Substitutions in a minibinder against an Asanoa deazaflavin-dependent oxidoreductase

Target, a member of the nitroreductase family: MAREATEIELTTIGRRTGQGHSIPVWFVREGKSTFLLPVGGANSQWYRNLRKNPTLKLGPTSAKARLITDRPTVDRVVEGFASKYGASDVNQYYPGVDVAVEVRDS

Starting minibinder, 91 residues: SDDEFFAELTKIFYEIRDKQIALGDGEIDDGEIMLAIRRTKKKFPEVKGFKVEYAYDPENDIVIFIISAEKGSLELRIQGLSIFIKVRRKN

Co-folded model of the target and the binder:
Amino acid sequence: MAREATEIELTTIGRRTGQGHSIPVWFVREGKSTFLLPVGGANSQWYRNLRKNPTLKLGPTSAKARLITDRPTVDRVVEGFASKYGASDVNQYYPGVDVAVEVRDS
Amino acid sequence: SDDEFFAELTKIFYEIRDKQIALGDGEIDDGEIMLAIRRTKKKFPEVKGFKVEYAYDPENDIVIFIISAEKGSLELRIQGLSIFIKVRRKN
């Protein structure tokens, strides 16, 4: 069984252009879901793209985003990130997290 | 060193901007910037007092990073595909 990757390529649809916009992101898998955290919370460019068009790709796989704005659920996602990446790094690199994104396996 | 760390960050931030300009309508995303900061910090484990601060100016749509170490800081401001970088030394 392959070890879980540290980063995955996220592709969102640019909200002004309709073109794909791809960046590497951290992620956590839990059950049938993959969770993502935007560094700048709701202000991050890729989150704003998903708010307009929830269609995305994780690596080669197309899916749709579910936007998470509920504080207890965001906090649980952050805990999952802390478990995978370390609490110190998450605190350092995610200073203003107020939203999260869920991507379900189909 | 702190100076080498800030110089490497400066180089990488311009590389990210240039990549997004080459796409013709790319975006400089704060997630890509933050991962670049993390990757670069790992190359410079000797840098102490490391801290990253993030701010957003919604009126002008400007993202601001302040990356600190013991002997200085780097401020990165992002507006669209324009970036401004200022490195300061602490006394």

The site on the target combines basic residues (R15, R16, R48), a largely nonpolar surface (I23 to W26, V39, Y93) and polar groups on E7, G40 to Q45, and Q92. The binder meets it mainly with its second helix, the loop before that helix and its first strand. All structures and binding effects here come from computation, not measurement. The starting design is the current lead at the outset.

Step 1 changes Y to K at position 56 and D to E at position 61, and predicted binding strength is lower than for the current lead. Y56 rests against target N43, whereas K56 hydrogen bonds to the target's G40 backbone. In the second strand, E61 loses the salt bridge that D61 makes with target R48. Binder L35 also slips off target V25 and W26. The cost cannot be assigned to either substitution alone.

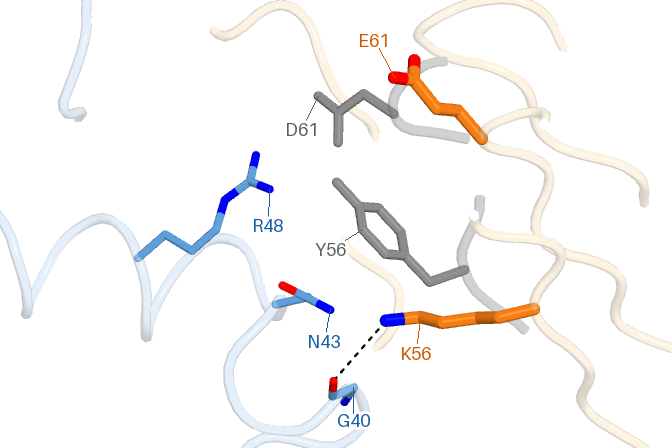
Y to K at position 56 and D to E at position 61, with old side chains gray, new ones orange, and target G40, N43 and R48 blue. Only one of the repeated predictions is pictured each time, with dashes for its possible hydrogen bonds; a bond that most other predictions lack is treated as absent in the text.

Step 2, L to I at position 35, does not appreciably move predicted binding. Both side chains reach from the second helix to target E7, P24, V25 and W26, so this patch seems to tolerate a shift in branching. L35 stays.

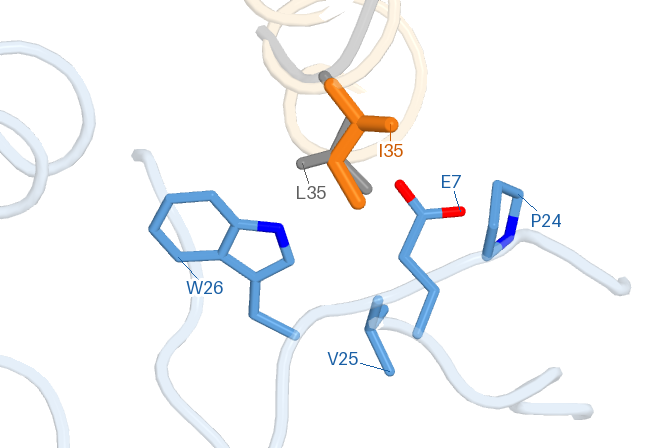
L to I at position 35, with target E7, P24, V25 and W26.

Step 3 pairs M to Y at position 34 with V to E at position 52, and the computed call is greatly weakened binding. In the current lead, M34 lies against target V39, Y93 and P95, while the backbone of V52 hydrogen bonds to target Q92. The variant cannot be placed reliably on the target, so its contacts are unknown. A rigid ring in the helix or a new charge on the strand could each be responsible.

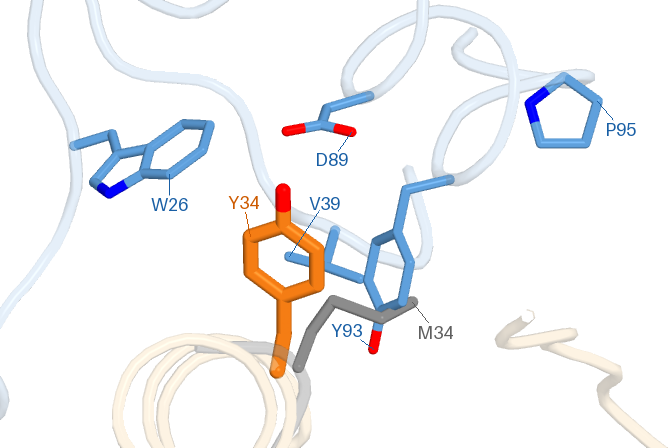
M to Y at position 34, with target W26, V39, D89, Y93 and P95.

In step 4, the binder with D to Y at position 61 is predicted to underperform the current lead. Tyrosine gives up the salt bridge to target R48 and finds no lasting partner. Salt bridges from binder E27 to target R16 and binder R38 to target D89 also disappear. An acid probably suits this basic edge of the site better than a neutral ring.

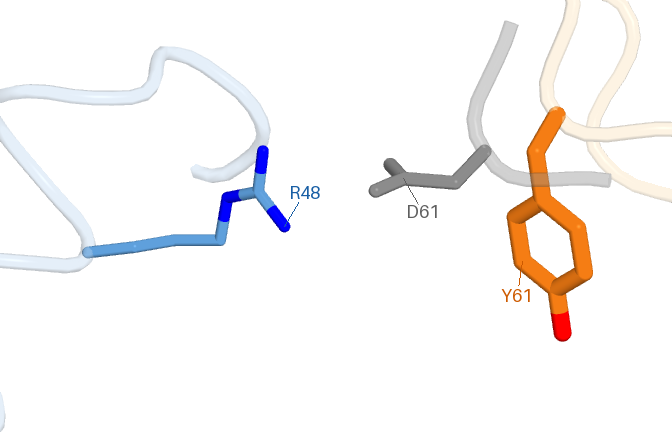
D to Y at position 61, with target R48.

In step 5, the modelled effect of I to E at position 28 is a reduction in binding. Either loop residue only grazes target Q45, so direct contacts explain little. Neighbouring binder E27 loses its salt bridge to target R16, which may mean that glutamate at 28 unsettles the loop.

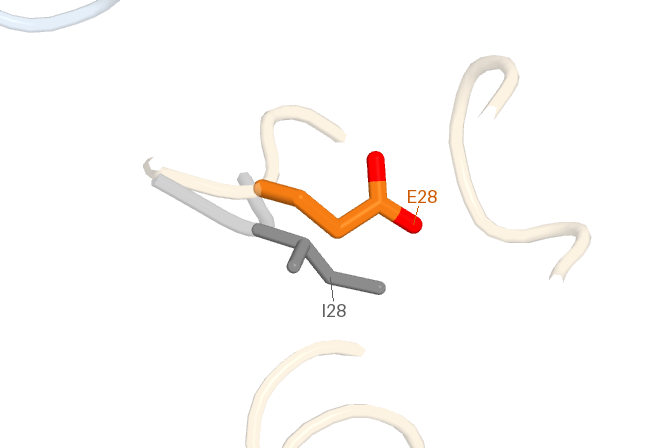
I to E at position 28, with no target residue near enough to draw.

Step 6 introduces V to N at position 52 and Y to H at position 56, which together are expected to make the design bind worse. H56 stays against target N43 and adds a hydrogen bond to target R48. However, N52 loses the backbone hydrogen bond to target Q92, and binder E27 parts from target R16. Asparagine favors strands less than valine does, a plausible cause that this pair does not isolate.

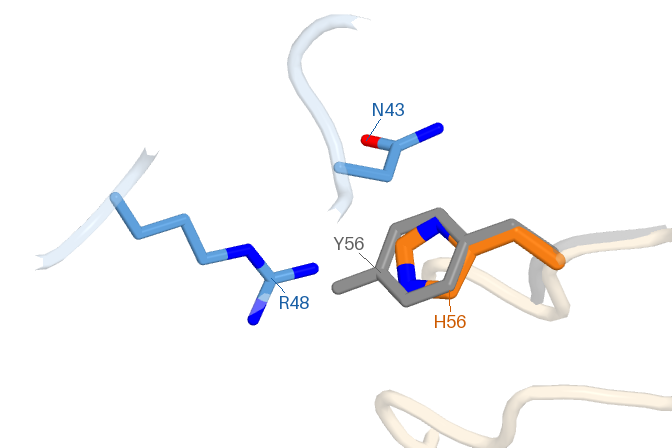
Y to H at position 56, with target N43 and R48.

Step 7 changes D to Y at position 30, and predicted binding strength falls far below that of the current lead. D30, at the start of the second helix, sits against target V39 and S44 and hydrogen bonds to S44 and the G40 backbone. No dependable bound structure emerges for the variant. A bulky ring probably cannot reproduce the close polar fit of the small carboxylate.

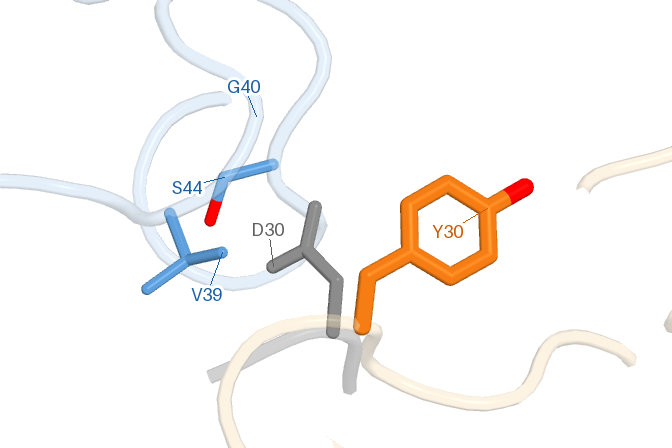
D to Y at position 30, with target V39, G40 and S44.

Step 8, D to Q at position 25 with Y to S at position 54, impairs predicted binding. In the loop, Q25 trades contact with target T17 for packing and a hydrogen bond with target H21. On the first strand, S54 lacks the ring that covers target G40 and only brushes target P95. The lost cover may outweigh the new loop contact, though the effects are not separated.

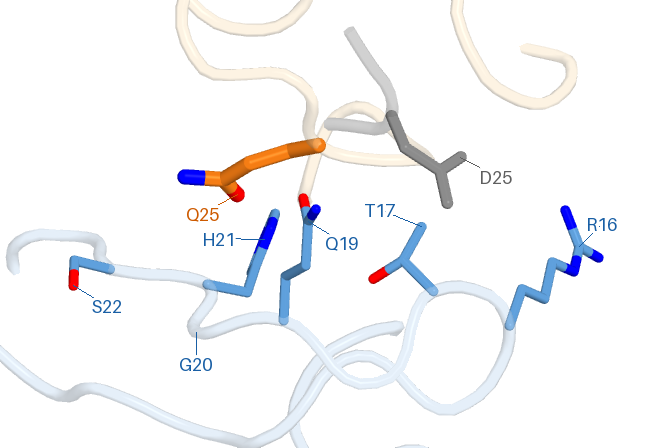
D to Q at position 25, with target R16, T17 and Q19 to S22.

For step 9, R to I at position 38, the computed call is greatly improved binding. R38, on the second helix, lies against target W26 and Y93 and forms a salt bridge with target D89. I38 keeps the aromatic contacts without the bridge, and binder D29 gains packing and a hydrogen bond with target H21. These rings seem to prefer a compact hydrocarbon neighbour, perhaps because the salt bridge does not repay the cost of stripping water from arginine. This variant becomes the current lead.

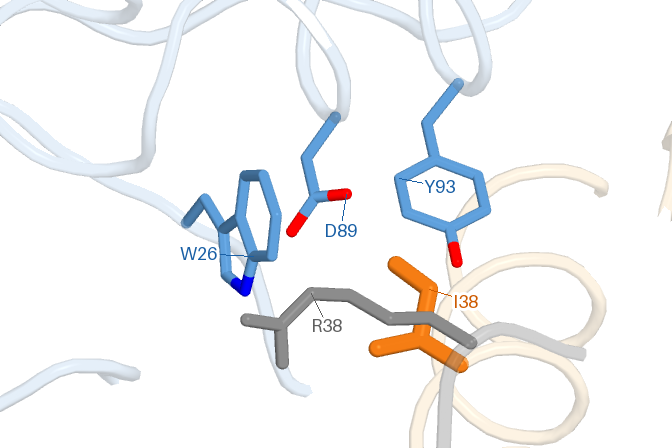
R to I at position 38, with target W26, D89 and Y93.

In step 10, the binder with D to L at position 25 and L to M at position 35 is predicted to outbind the current lead. In that lead, D25 touches and hydrogen bonds to target H21. L25 keeps only the packing, and binder D29 also loses its hydrogen bond to H21. M35 covers target E7 and P24 to W26, as leucine does. A nonpolar partner for the histidine or a closer fit by flexible methionine could supply the gain. Both substitutions carry forward.

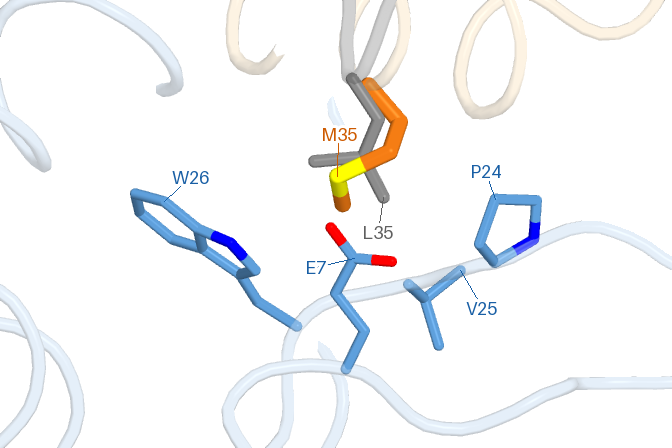
L to M at position 35, with target E7, P24, V25 and W26.

In step 11, the modelled effect of D to E at position 61, judged against the current lead, is about neutral. The longer acid forms a salt bridge with target R16 in place of R48, apparently an even exchange. D61 stays.

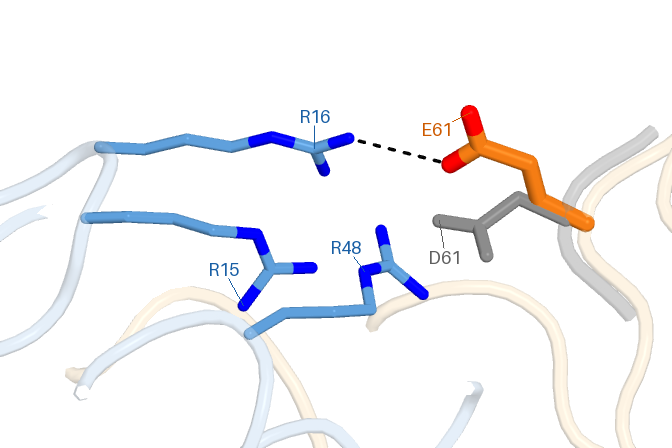
D to E at position 61, with target R15, R16 and R48.

Step 12 introduces K to Q at position 51, which is expected to leave binding much as it is. Both residues sit on the first strand and only skim target Q92, so the charge seems to matter little here. K51 is retained.

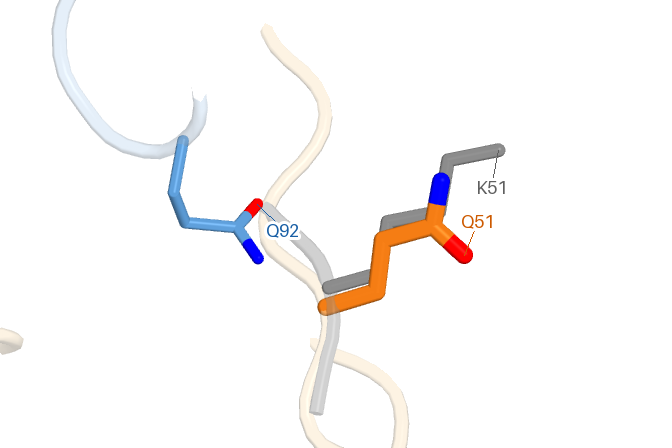
K to Q at position 51, with target Q92.

Step 13 changes R to Q at position 39, and predicted binding strength is lower than for the current lead. R39, on the second helix, forms a salt bridge with target E7 and leans on target P24. Q39 offers only a hydrogen bond to E7. Unlike at position 38, arginine's charge and reach both appear useful here.

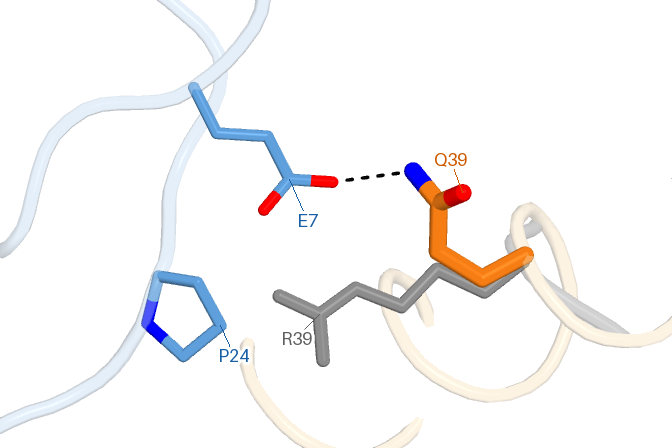
R to Q at position 39, with target E7 and P24.

Step 14, Y to F at position 56 with D to E at position 61, leaves predicted binding about level. F56 still rests on target N43, which suggests that the tyrosine hydroxyl is dispensable. E61 this time preserves the salt bridge with target R48. Neither substitution is kept.

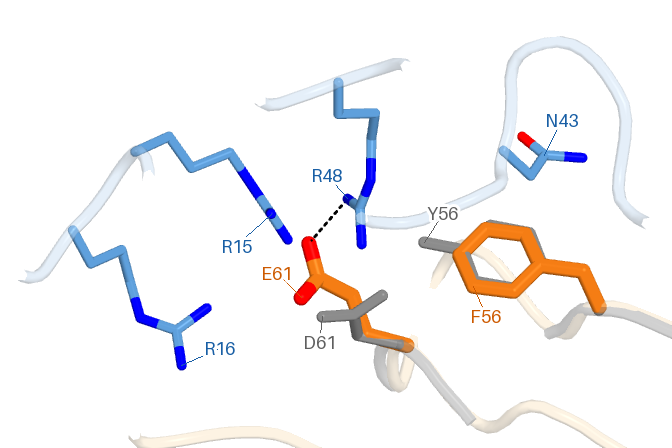
D to E at position 61 and Y to F at position 56, with target R15, R16, N43 and R48.

For step 15, G to D at position 26, the computed call is improved binding. Glycine makes no persistent contact from the loop, whereas D26 forms a salt bridge with target R16 and sits against target T17. The backbone of binder I28 also gains a hydrogen bond to target Q45. An added acid seems to help where it can reach an arginine, which E28 in step 5 does not. D26 joins the current lead.

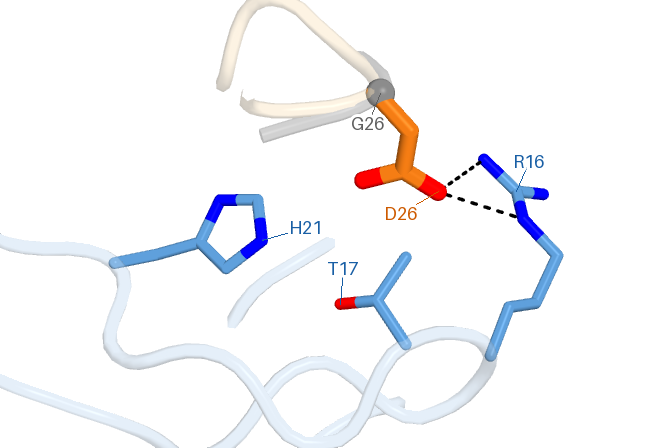
G to D at position 26, with target R16, T17 and H21.

In step 16, the binder with D to M at position 29 and Y to F at position 56 is predicted to underperform the current lead by a wide margin. M29 spreads over target H21, I23, Q45 and W46 but loses aspartate's hydrogen bond to the W46 backbone. F56 touches target R48 as well as N43, and binder V52 loses its backbone hydrogen bond to target Q92. Since F56 is tolerated in step 14, position 29 is the likelier cause, with broader packing apparently a poor substitute for a well-placed hydrogen bond.

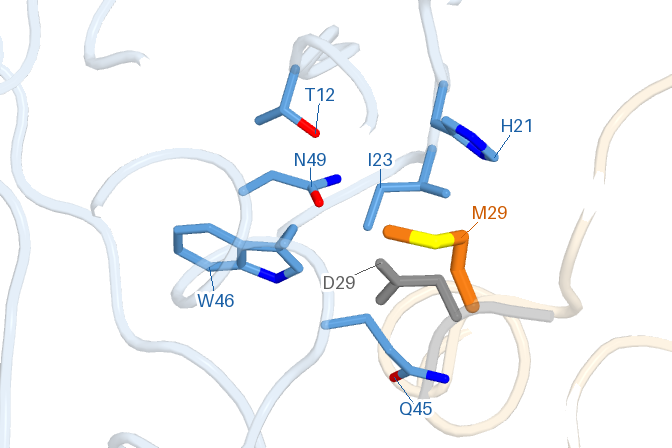
D to M at position 29, with target T12, H21, I23, Q45, W46 and N49.

In step 17, the modelled effect of G to Y at position 31 with M to Y at position 35 is a large reduction in binding. G31 scarcely meets the target, whereas Y31 pushes among target I23, V25, P38, V39 and W46, hydrogen bonding to W46 and the L37 backbone. Y35 exchanges methionine's packing for contact with target Y93 and a hydrogen bond to the target's W26 backbone. Meanwhile, binder D26 loses its salt bridge to target R16, and binder D29 its hydrogen bond to target W46. The rings may displace the helix and the loop before it, though neither is tested alone.

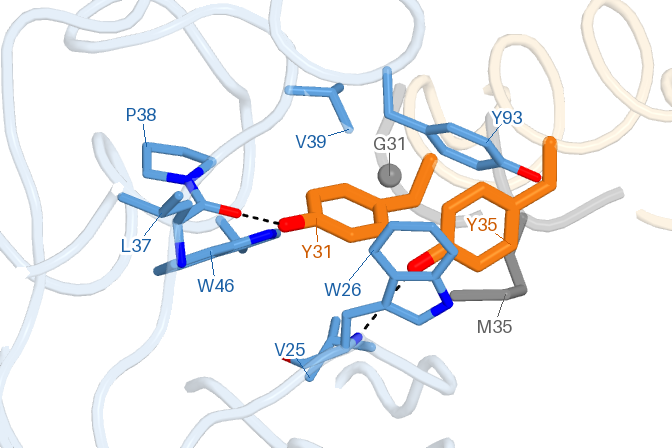
G to Y at position 31 and M to Y at position 35, with target V25, W26, L37, P38, V39, W46 and Y93.

The best design overall is the lead from step 15, which differs from the start by L25, D26, M35 and I38 and is predicted to bind far better.

Final sequence: SDDEFFAELTKIFYEIRDKQIALGLDEIDDGEIMMAIIRTKKKFPEVKGFKVEYAYDPENDIVIFIISAEKGSLELRIQGLSIFIKVRRKN

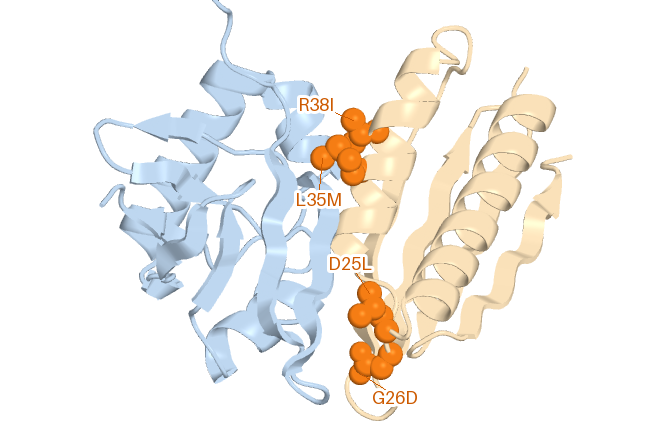
The final complex, with the target pale blue, the binder pale orange and side chains that differ from the start as orange spheres.

The predictions favor a binder that brings acids to the target's arginines and polar backbone, and nonpolar side chains to its hydrophobic surface. Binder D26 and E27 pair with the target's R15 and R16 patch, and either D or E serves at position 61 in the later leads. Aspartates at 29 and 30 supply hydrogen bonds to target W46 and S44. On the helix, the favored set is M34 against target V39 and Y93, a nonpolar, nonaromatic residue at 35 over target P24 to W26, isoleucine at 38 against target W26 and Y93, and arginine at 39 for target E7. L25, beside target H21, is supported only together with M35. On the first strand, the predictions favor V52 with its backbone bond to target Q92, Y54, and Y or F at 56, all on evidence from paired substitutions.

They argue against tyrosine at binder position 30 or 61, glutamate at 28, arginine at 38 and glutamine at 39. Less directly, they disfavor methionine at 29 and large rings at 31, 34 or 35. Extra contact with this target is not expected to help when it costs the hydrogen bonds and salt bridges already in place.